# Shaping a minibinder around an arginine loop and a hydrophobic helix

An arginine stood in a loop of the target, an SRPBCC family protein, offering a positive charge, hydrogen-bonding groups and a long flank to lean against. A second arginine lay nearby, and a largely hydrophobic helix made up much of the remaining site.

Target sequence: MQVAENFVTSAEPAIVWKVLADVERWHEWTPTVLEIKPLGNSGMVVGARYRVVQPRLRPAVYQVTECVPDRRFTWVQRFPGAAMVADHRITQREASTEVELSFSSSGLLGNIVGKVFSRLITNYVRTEARSLKHRCESGI

Starting minibinder, 92 residues: GAAEEFFLFLLFFLDDDFDEDEFEEFLESFLEVVGDELQELEQLVERLEASGDKNSKELKKPKREYEIVVELEEESFAFFLQFKKNRKKKKQ

A model of the two together, with the target as the first chain:
Amino acid sequence: MQVAENFVTSAEPAIVWKVLADVERWHEWTPTVLEIKPLGNSGMVVGARYRVVQPRLRPAVYQVTECVPDRRFTWVQRFPGAAMVADHRITQREASTEVELSFSSSGLLGNIVGKVFSRLITNYVRTEARSLKHRCESGI
Amino acid sequence: GAAEEFFLFLLFFLDDDFDEDEFEEFLESFLEVVGDELQELEQLVERLEASGDKNSKELKKPKREYEIVVELEEESFAFFLQFKKNRKKKKQ
């Protein structure tokens, strides 16, 4: 199962990245996050682990598996028979910046979880994308 | 087993905020998805057995997956029946 939301913004890639990569402050701009805390040294680097708390969901641990400053980061939650992947991509266009937020599930049990929670996941990804756009364009 | 542990993890995947109507609806949706997956795996195994060697390596993964989903259905259905029984008891 995979859900993706795209938006276009006049904000520069570096501005979008600054907002996205500062994961501990996501609770300030998206209602889909209550708290994100590092489980070790802070920073957006491969191998970094974060405890993510979202409404209606139990806390989850995501580990960063890819990080390219100003362009993308990916983090993964794993549990028996499943992997949940959240991807955040920033692409510079001629006069604007395109941003894609996506969430996918894999494995037998991950596919079941993805189907069961598809409405919630879609709503969260959509809300995060809209909230990110507003944050990047508000001049903060 | 692994399926039982996964189902218990999934039950605690949700925050305690859910009221009993929302949680019952979640359980019903979960059982529907599991039932659909089980049917798909049954059909896949039947097709593979009909088309080739019943002991082939090609059948190993689908048969293992089928066993996992059967256990998951059994655990979740038993939990659902107990949940409904407890709700009925509280309303009386």

Nothing was tested at the bench: all structures and effects on binding came from a model's predictions.

At the start, the binder's first helix lay against target F79, L109, V113 and F117. The end of that helix, the following loop and the start of helix 2 met the target's arginines, R56 and R58. The rest of helix 2 ran along target L108 to F117, while helix 3 reached L108. Each design below made swaps in the binder and was compared with the current lead.

## Design 1: D17->S + F18->W + E65->D

With D17->S + F18->W + E65->D, the binder came out far ahead of the start in the prediction. In its loop, D17 had lacked a lasting contact, whereas serine hydrogen-bonded to target R56. Tryptophan lay against R56 as phenylalanine had, and added a hydrogen bond to its backbone, something a phenyl ring cannot donate. Binder D15 also gained a bond to that backbone and contact with target R58. Position 65, in helix 3, still touched target L108.

The richer bonding around R56 plausibly explained the gain, though no swap was tested alone. All three entered the current lead.

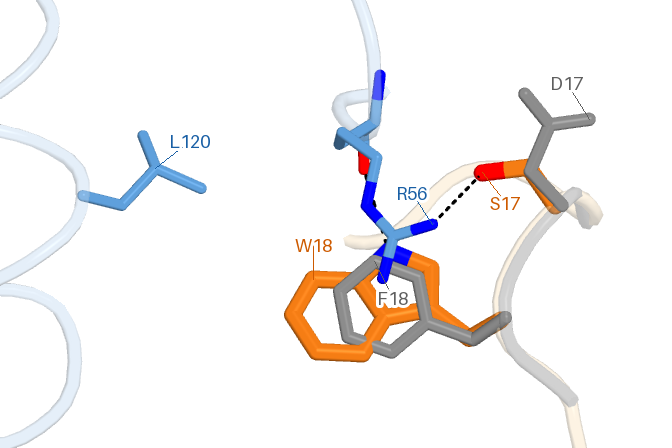
F18->W and D17->S near target R56 and L120, with old side chains in gray, new ones in orange and target residues in blue. Each close-up shows one of several predicted models, with close polar atoms joined by dashes; only those that persist from model to model count as bonds in the text.

## Design 2: F6->Y + V34->K

F6->Y + V34->K was predicted to bind far worse. Binder F6, in helix 1, had rested against target F79, L109 and V113, while V34, in helix 2, had grazed target I112. The model could not place the variant reliably. A hydroxyl or a charge may have been costly near these oily surfaces, but the two effects could not be separated. Neither swap was kept.

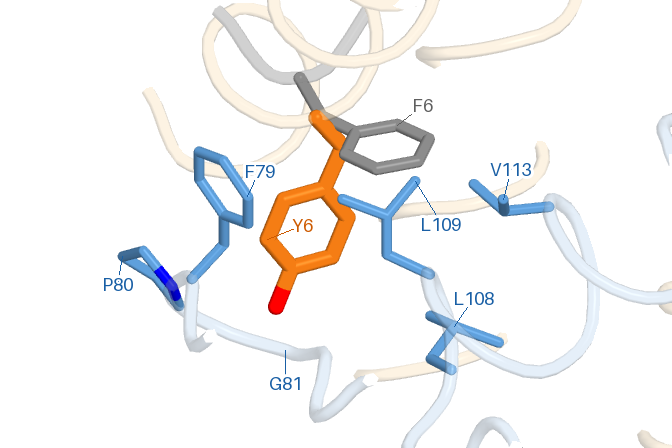
F6->Y among target F79, L109, V113 and their neighbors.

## Design 3: F6->Q

F6->Q left predicted binding about the same. Glutamine retained only target L109 among the ring's partners, and binder L10 lost target F117. However, binder F13 picked up target F79 and V113, which may have compensated. An aromatic ring at position 6 seemed dispensable in this setting, though the current lead kept it.

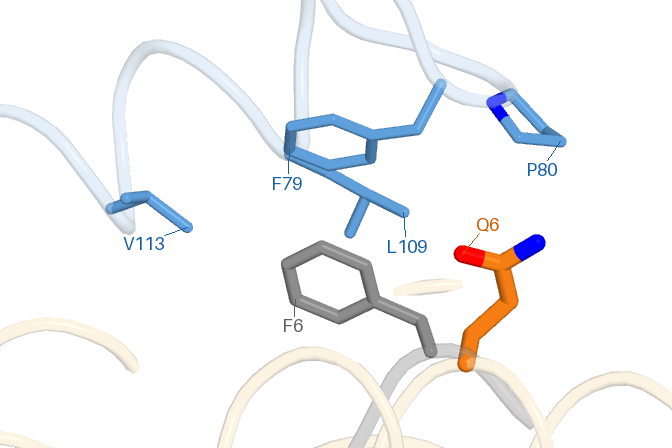
F6->Q beside target F79, P80, L109 and V113.

## Design 4: V33->I

V33->I came out level with the current lead in the prediction. From helix 2, valine had touched target I112, K115 and V116; the slightly larger isoleucine kept K115 and V116 but lost I112. Either branched hydrophobic residue appeared to suit this spot, and valine stayed.

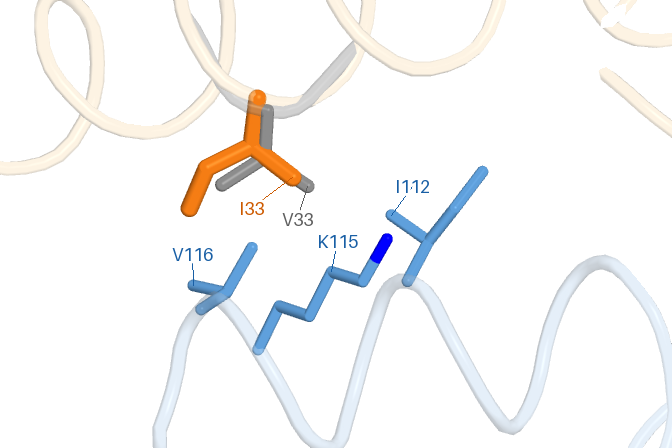
V33->I facing target I112, K115 and V116.

## Design 5: D65->L

D65->L made a poorer predicted binder. Leucine touched target L108 just as aspartate had, but binder E37 and I68 lost their contacts with L108, and binder L10 lost target F117. Pairing two leucines looks attractive on paper, yet here it may have disturbed how the surrounding helices sat. Aspartate was retained.

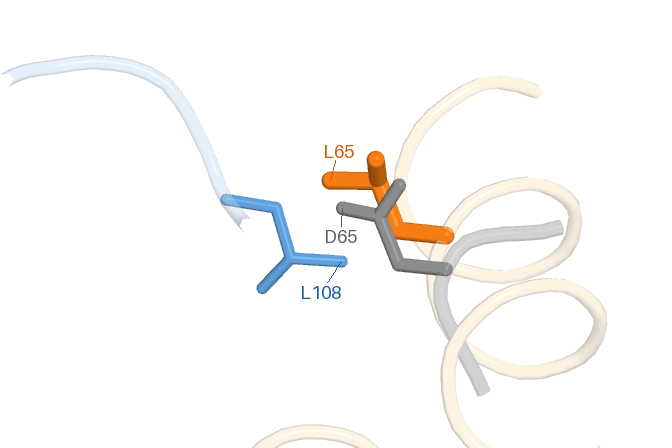
D65->L next to target L108.

## Design 6: L10->K + W18->M + L72->F

L10->K + W18->M + L72->F was predicted to impair binding severely. Binder L10, in helix 1, had contacted target F117, W18 had bonded to the backbone of target R56, and L72, in helix 3, had brushed target L109 and I112. No trustworthy arrangement of the new complex emerged. Lysine brought charge to a hydrophobic patch and methionine could not donate tryptophan's hydrogen bond, so there were several possible causes. All three swaps were dropped.

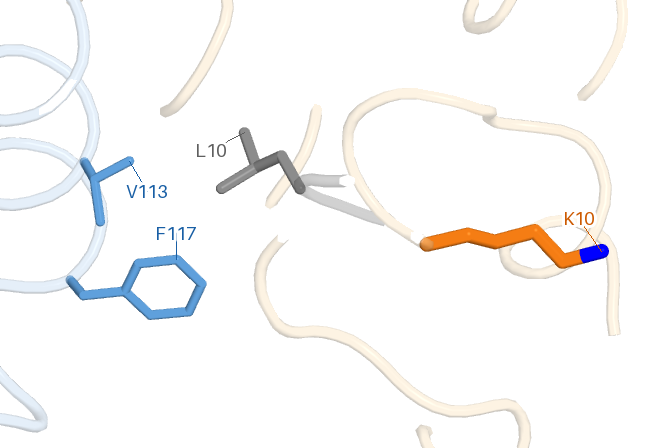
L10->K near target V113 and F117, with the variant laid onto the earlier design's pose.

## Design 7: F13->Y + E22->L + V69->Y

F13->Y + E22->L + V69->Y fell far behind in the prediction. At the end of helix 1, binder F13 had lain against target L57 and F117 and bonded backbone to backbone with target R58. E22, in helix 2, had formed a salt bridge with target R56, and V69, in helix 3, had touched target L108.

The variant's placement was too uncertain to read new contacts. Leucine could not form the salt bridge, and either tyrosine might have crowded its surroundings. The current lead stood.

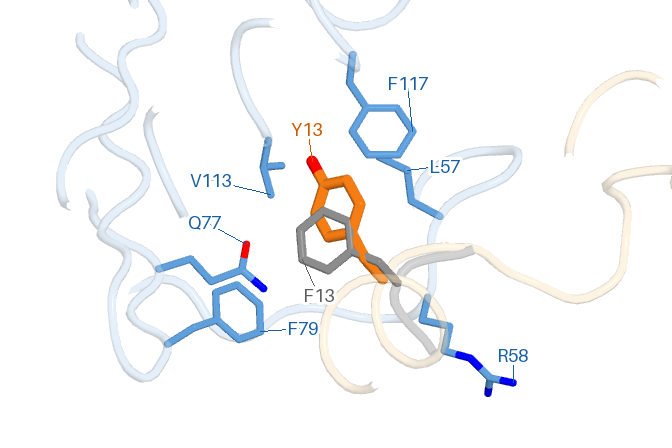
F13->Y with target L57, R58, F79, V113 and F117 around it.

## Design 8: F12->G

F12->G made little difference to predicted binding. In helix 1, phenylalanine had leaned on target R58 and hydrogen-bonded to it through the backbone, while glycine only skimmed it. Binder F13 again gained target F79 and V113, perhaps offsetting the loss. The swap was not adopted.

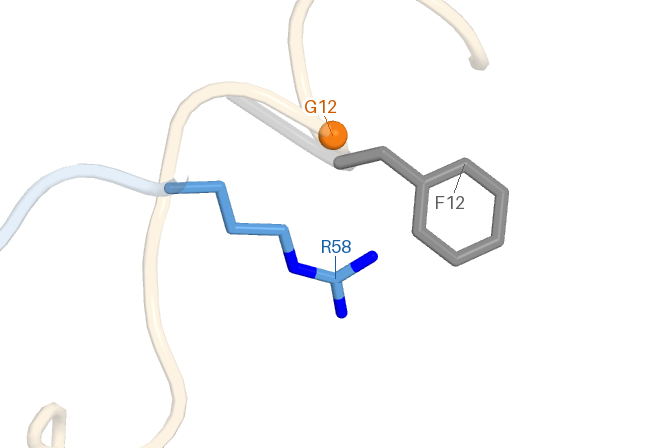
F12->G beside target R58.

## Design 9: V69->T

V69->T was predicted to bind about as well as the current lead. Threonine resembles valine with a hydroxyl replacing a methyl, and it made only glancing contact with target L108, where valine had sat more closely. That helix 3 contact probably contributed little. Valine remained.

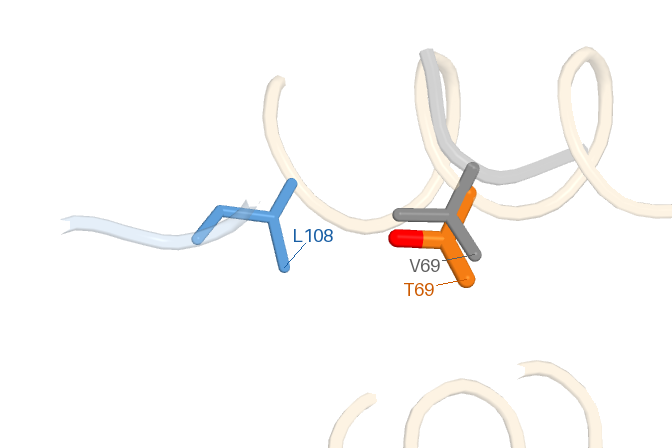
V69->T near target L108.

## Design 10: F13->L

F13->L was predicted to improve binding. Leucine preserved the backbone hydrogen bond with target R58 and the contact with target F117, while giving up target L57. Farther along helix 1, binder F6 gained target I112. The smaller side chain may have let the helix settle more comfortably on the hydrophobic surface. L13 joined the current lead.

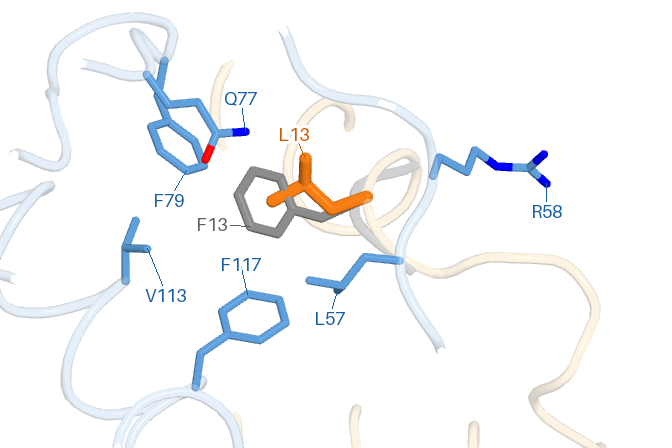
F13->L amid target L57, R58, F79, V113 and F117.

## Design 11: L10->R + S17->T + I68->W

L10->R + S17->T + I68->W gave a much poorer predicted binder. Leucine had touched target V113 and F117, but arginine found no stable partner. Threonine still hydrogen-bonded to target R56, though without the additional backbone bond that serine made in the current lead. In helix 3, tryptophan kept isoleucine's contact with target L108 and added L109.

Binder F30 and V34 gained target I112, while binder F6 lost I112 and V113, and binder F9 lost target P80. As in design 6, a charge at position 10 was a suspect, but it was not isolated. None of the swaps was carried forward.

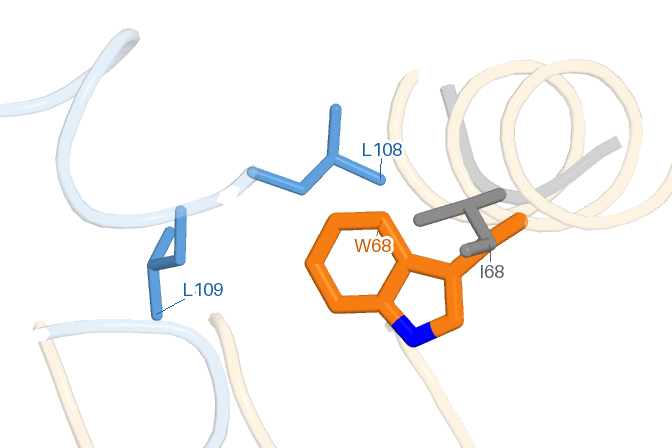
I68->W against target L108 and L109.

## Design 12: L13->I + E22->K

L13->I + E22->K was predicted to bind much worse. Isoleucine kept leucine's links to target R58 and F117, whereas lysine lost glutamate's salt bridge with target R56 and found no replacement. Binder F30 and E37 gained target I112, but binder F6, F9 and D15 lost target I112, P80 and R58, respectively.

Reversing a charge beside an arginine seemed the likelier cause, although isoleucine's different branching could also have mattered. Both swaps were discarded.

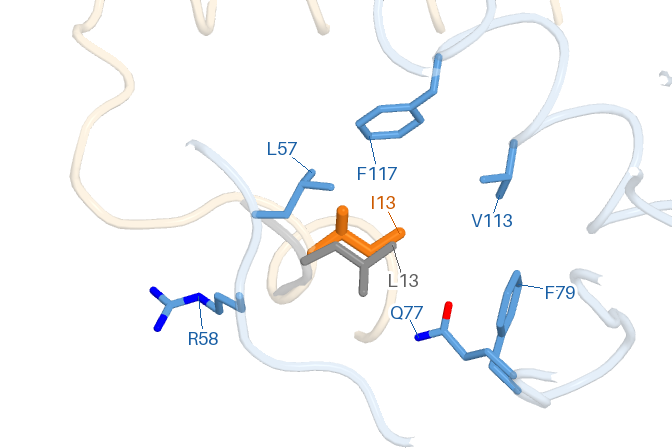
L13->I surrounded by target L57, R58, F79, V113 and F117.

## Design 13: D15->A

D15->A came out far behind in the prediction. This aspartate in the binder's loop had nestled against target R56, L57 and R58, bonding to the R56 backbone through both its own backbone and its side chain. Alanine merely brushed R58. The losses spread to helix 1, where F6, F9 and L13 parted from target I112, P80 and F117, respectively.

Since this swap came alone, it was strong evidence that D15 anchored the modelled interface, probably by holding the two loops together. Aspartate stayed.

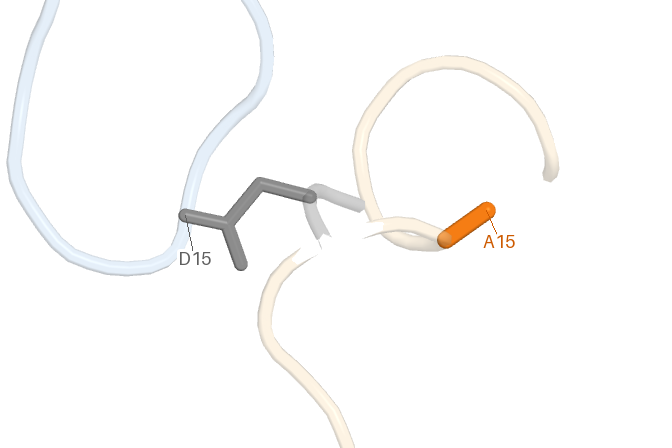
D15->A, with the old binder laid onto the new pose and no target residue close enough to draw.

## Design 14: F12->W + S29->L

F12->W + S29->L was predicted to bind better. Tryptophan maintained phenylalanine's backbone bond and contact with target R58. In helix 2, serine had made no persistent contact, whereas leucine reached target V116. Binder L14 lost a backbone bond to R58.

Leucine may have helped by covering more hydrophobic surface, and a broader ring may have suited the arginine, but their shares were unknown. Both went into the current lead.

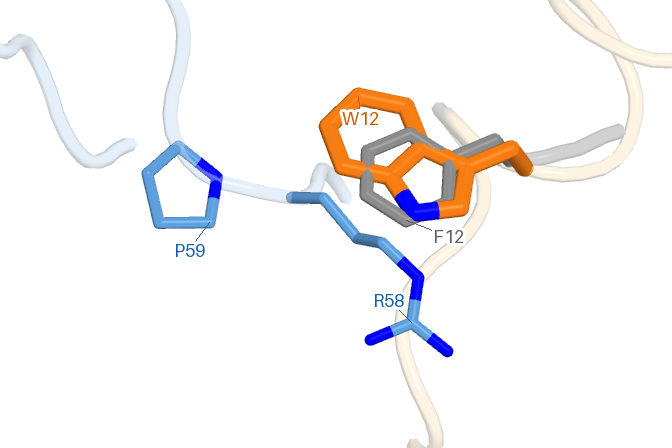
F12->W alongside target R58 and P59.

## Design 15: F6->Q + L14->I + Q92->N

F6->Q + L14->I + Q92->N was predicted to impair binding. Glutamine kept target L109 but gave up the ring's contacts with I112 and V113. In the loop, isoleucine touched target F117 as leucine had and added a backbone bond to target R58. Position 92 had no lasting contact either way. Binder L13 gained target V113, while binder F9 lost target P80.

F6->Q had been neutral in design 3, when binder F13 could reach target F79 and V113. Leucine may have compensated less well, though the accompanying swaps left this uncertain. The current lead was unchanged.

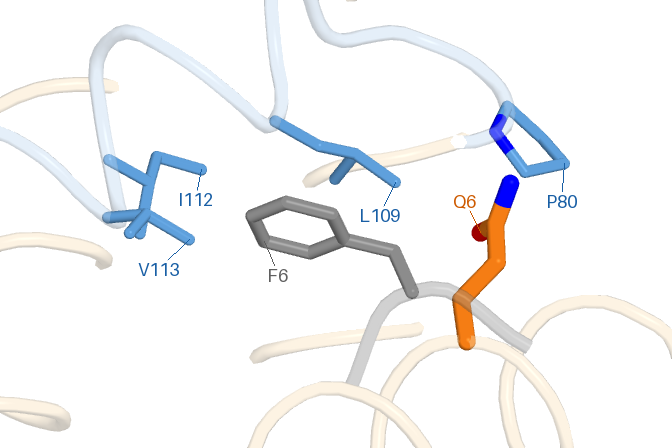
F6->Q near target P80, L109, I112 and V113.

## Design 16: S76->A

S76->A had no appreciable effect on predicted binding. Neither serine nor alanine at this helix 3 position engaged the target consistently, so the interface had little to gain or lose. Serine was kept.

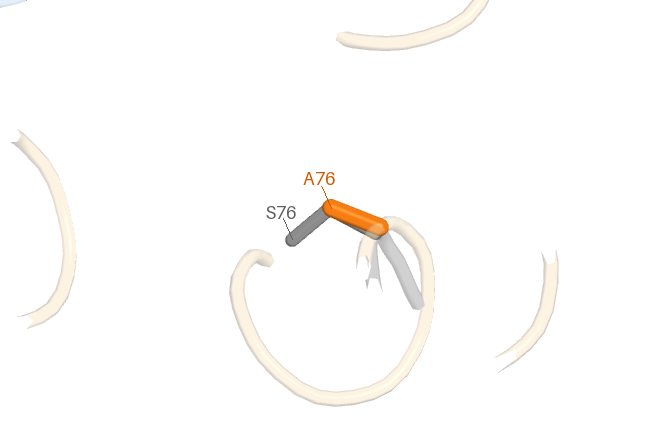
S76->A, with no target residue near enough to be drawn.

## What this target wants from a binder

The best design overall was design 14, carrying F12->W + F13->L + D17->S + F18->W + S29->L + E65->D. It was predicted to bind far better than the start, with a confidently modelled interface.

Final sequence: GAAEEFFLFLLWLLDDSWDEDEFEEFLELFLEVVGDELQELEQLVERLEASGDKNSKELKKPKRDYEIVVELEEESFAFFLQFKKNRKKKKQ

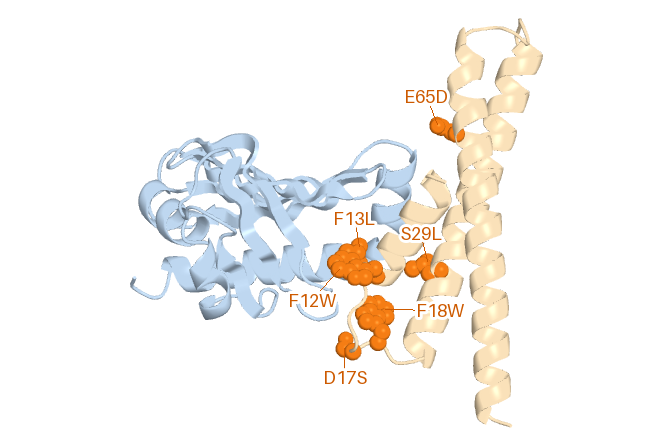
The whole final complex, with the target in pale blue, the binder in pale orange and side chains that differ from the start as orange spheres.

Around the target's arginine loop, the predictions favored acids and hydrogen-bonding groups. Binder D15 had the clearest individual support. Binder S17 and W18 bonded to target R56, while E22 and D16 formed salt bridges with R56 and R58, respectively, although D16 was never varied. Binder W12 lay against R58, but the glycine result suggested that a ring there was optional.

Along the target's helix and around its F79, the predictions favored hydrophobic side chains of suitable size: binder F6, F9, L10, L13 and L14, then F26, L29, F30 and V33. Leucine outdid phenylalanine at position 13. Binder E37 bridged to target K115 throughout the favored arrangement's helix 2 edge, and near target L108, aspartate was preferred to leucine at binder position 65. Positions 33, 69 and 76 tolerated conservative swaps without gain.

The predictions argued most directly against stripping D15 down to alanine. They also cautioned against a positive charge at position 10 or losing the acid at position 22, though those swaps were only seen in combinations.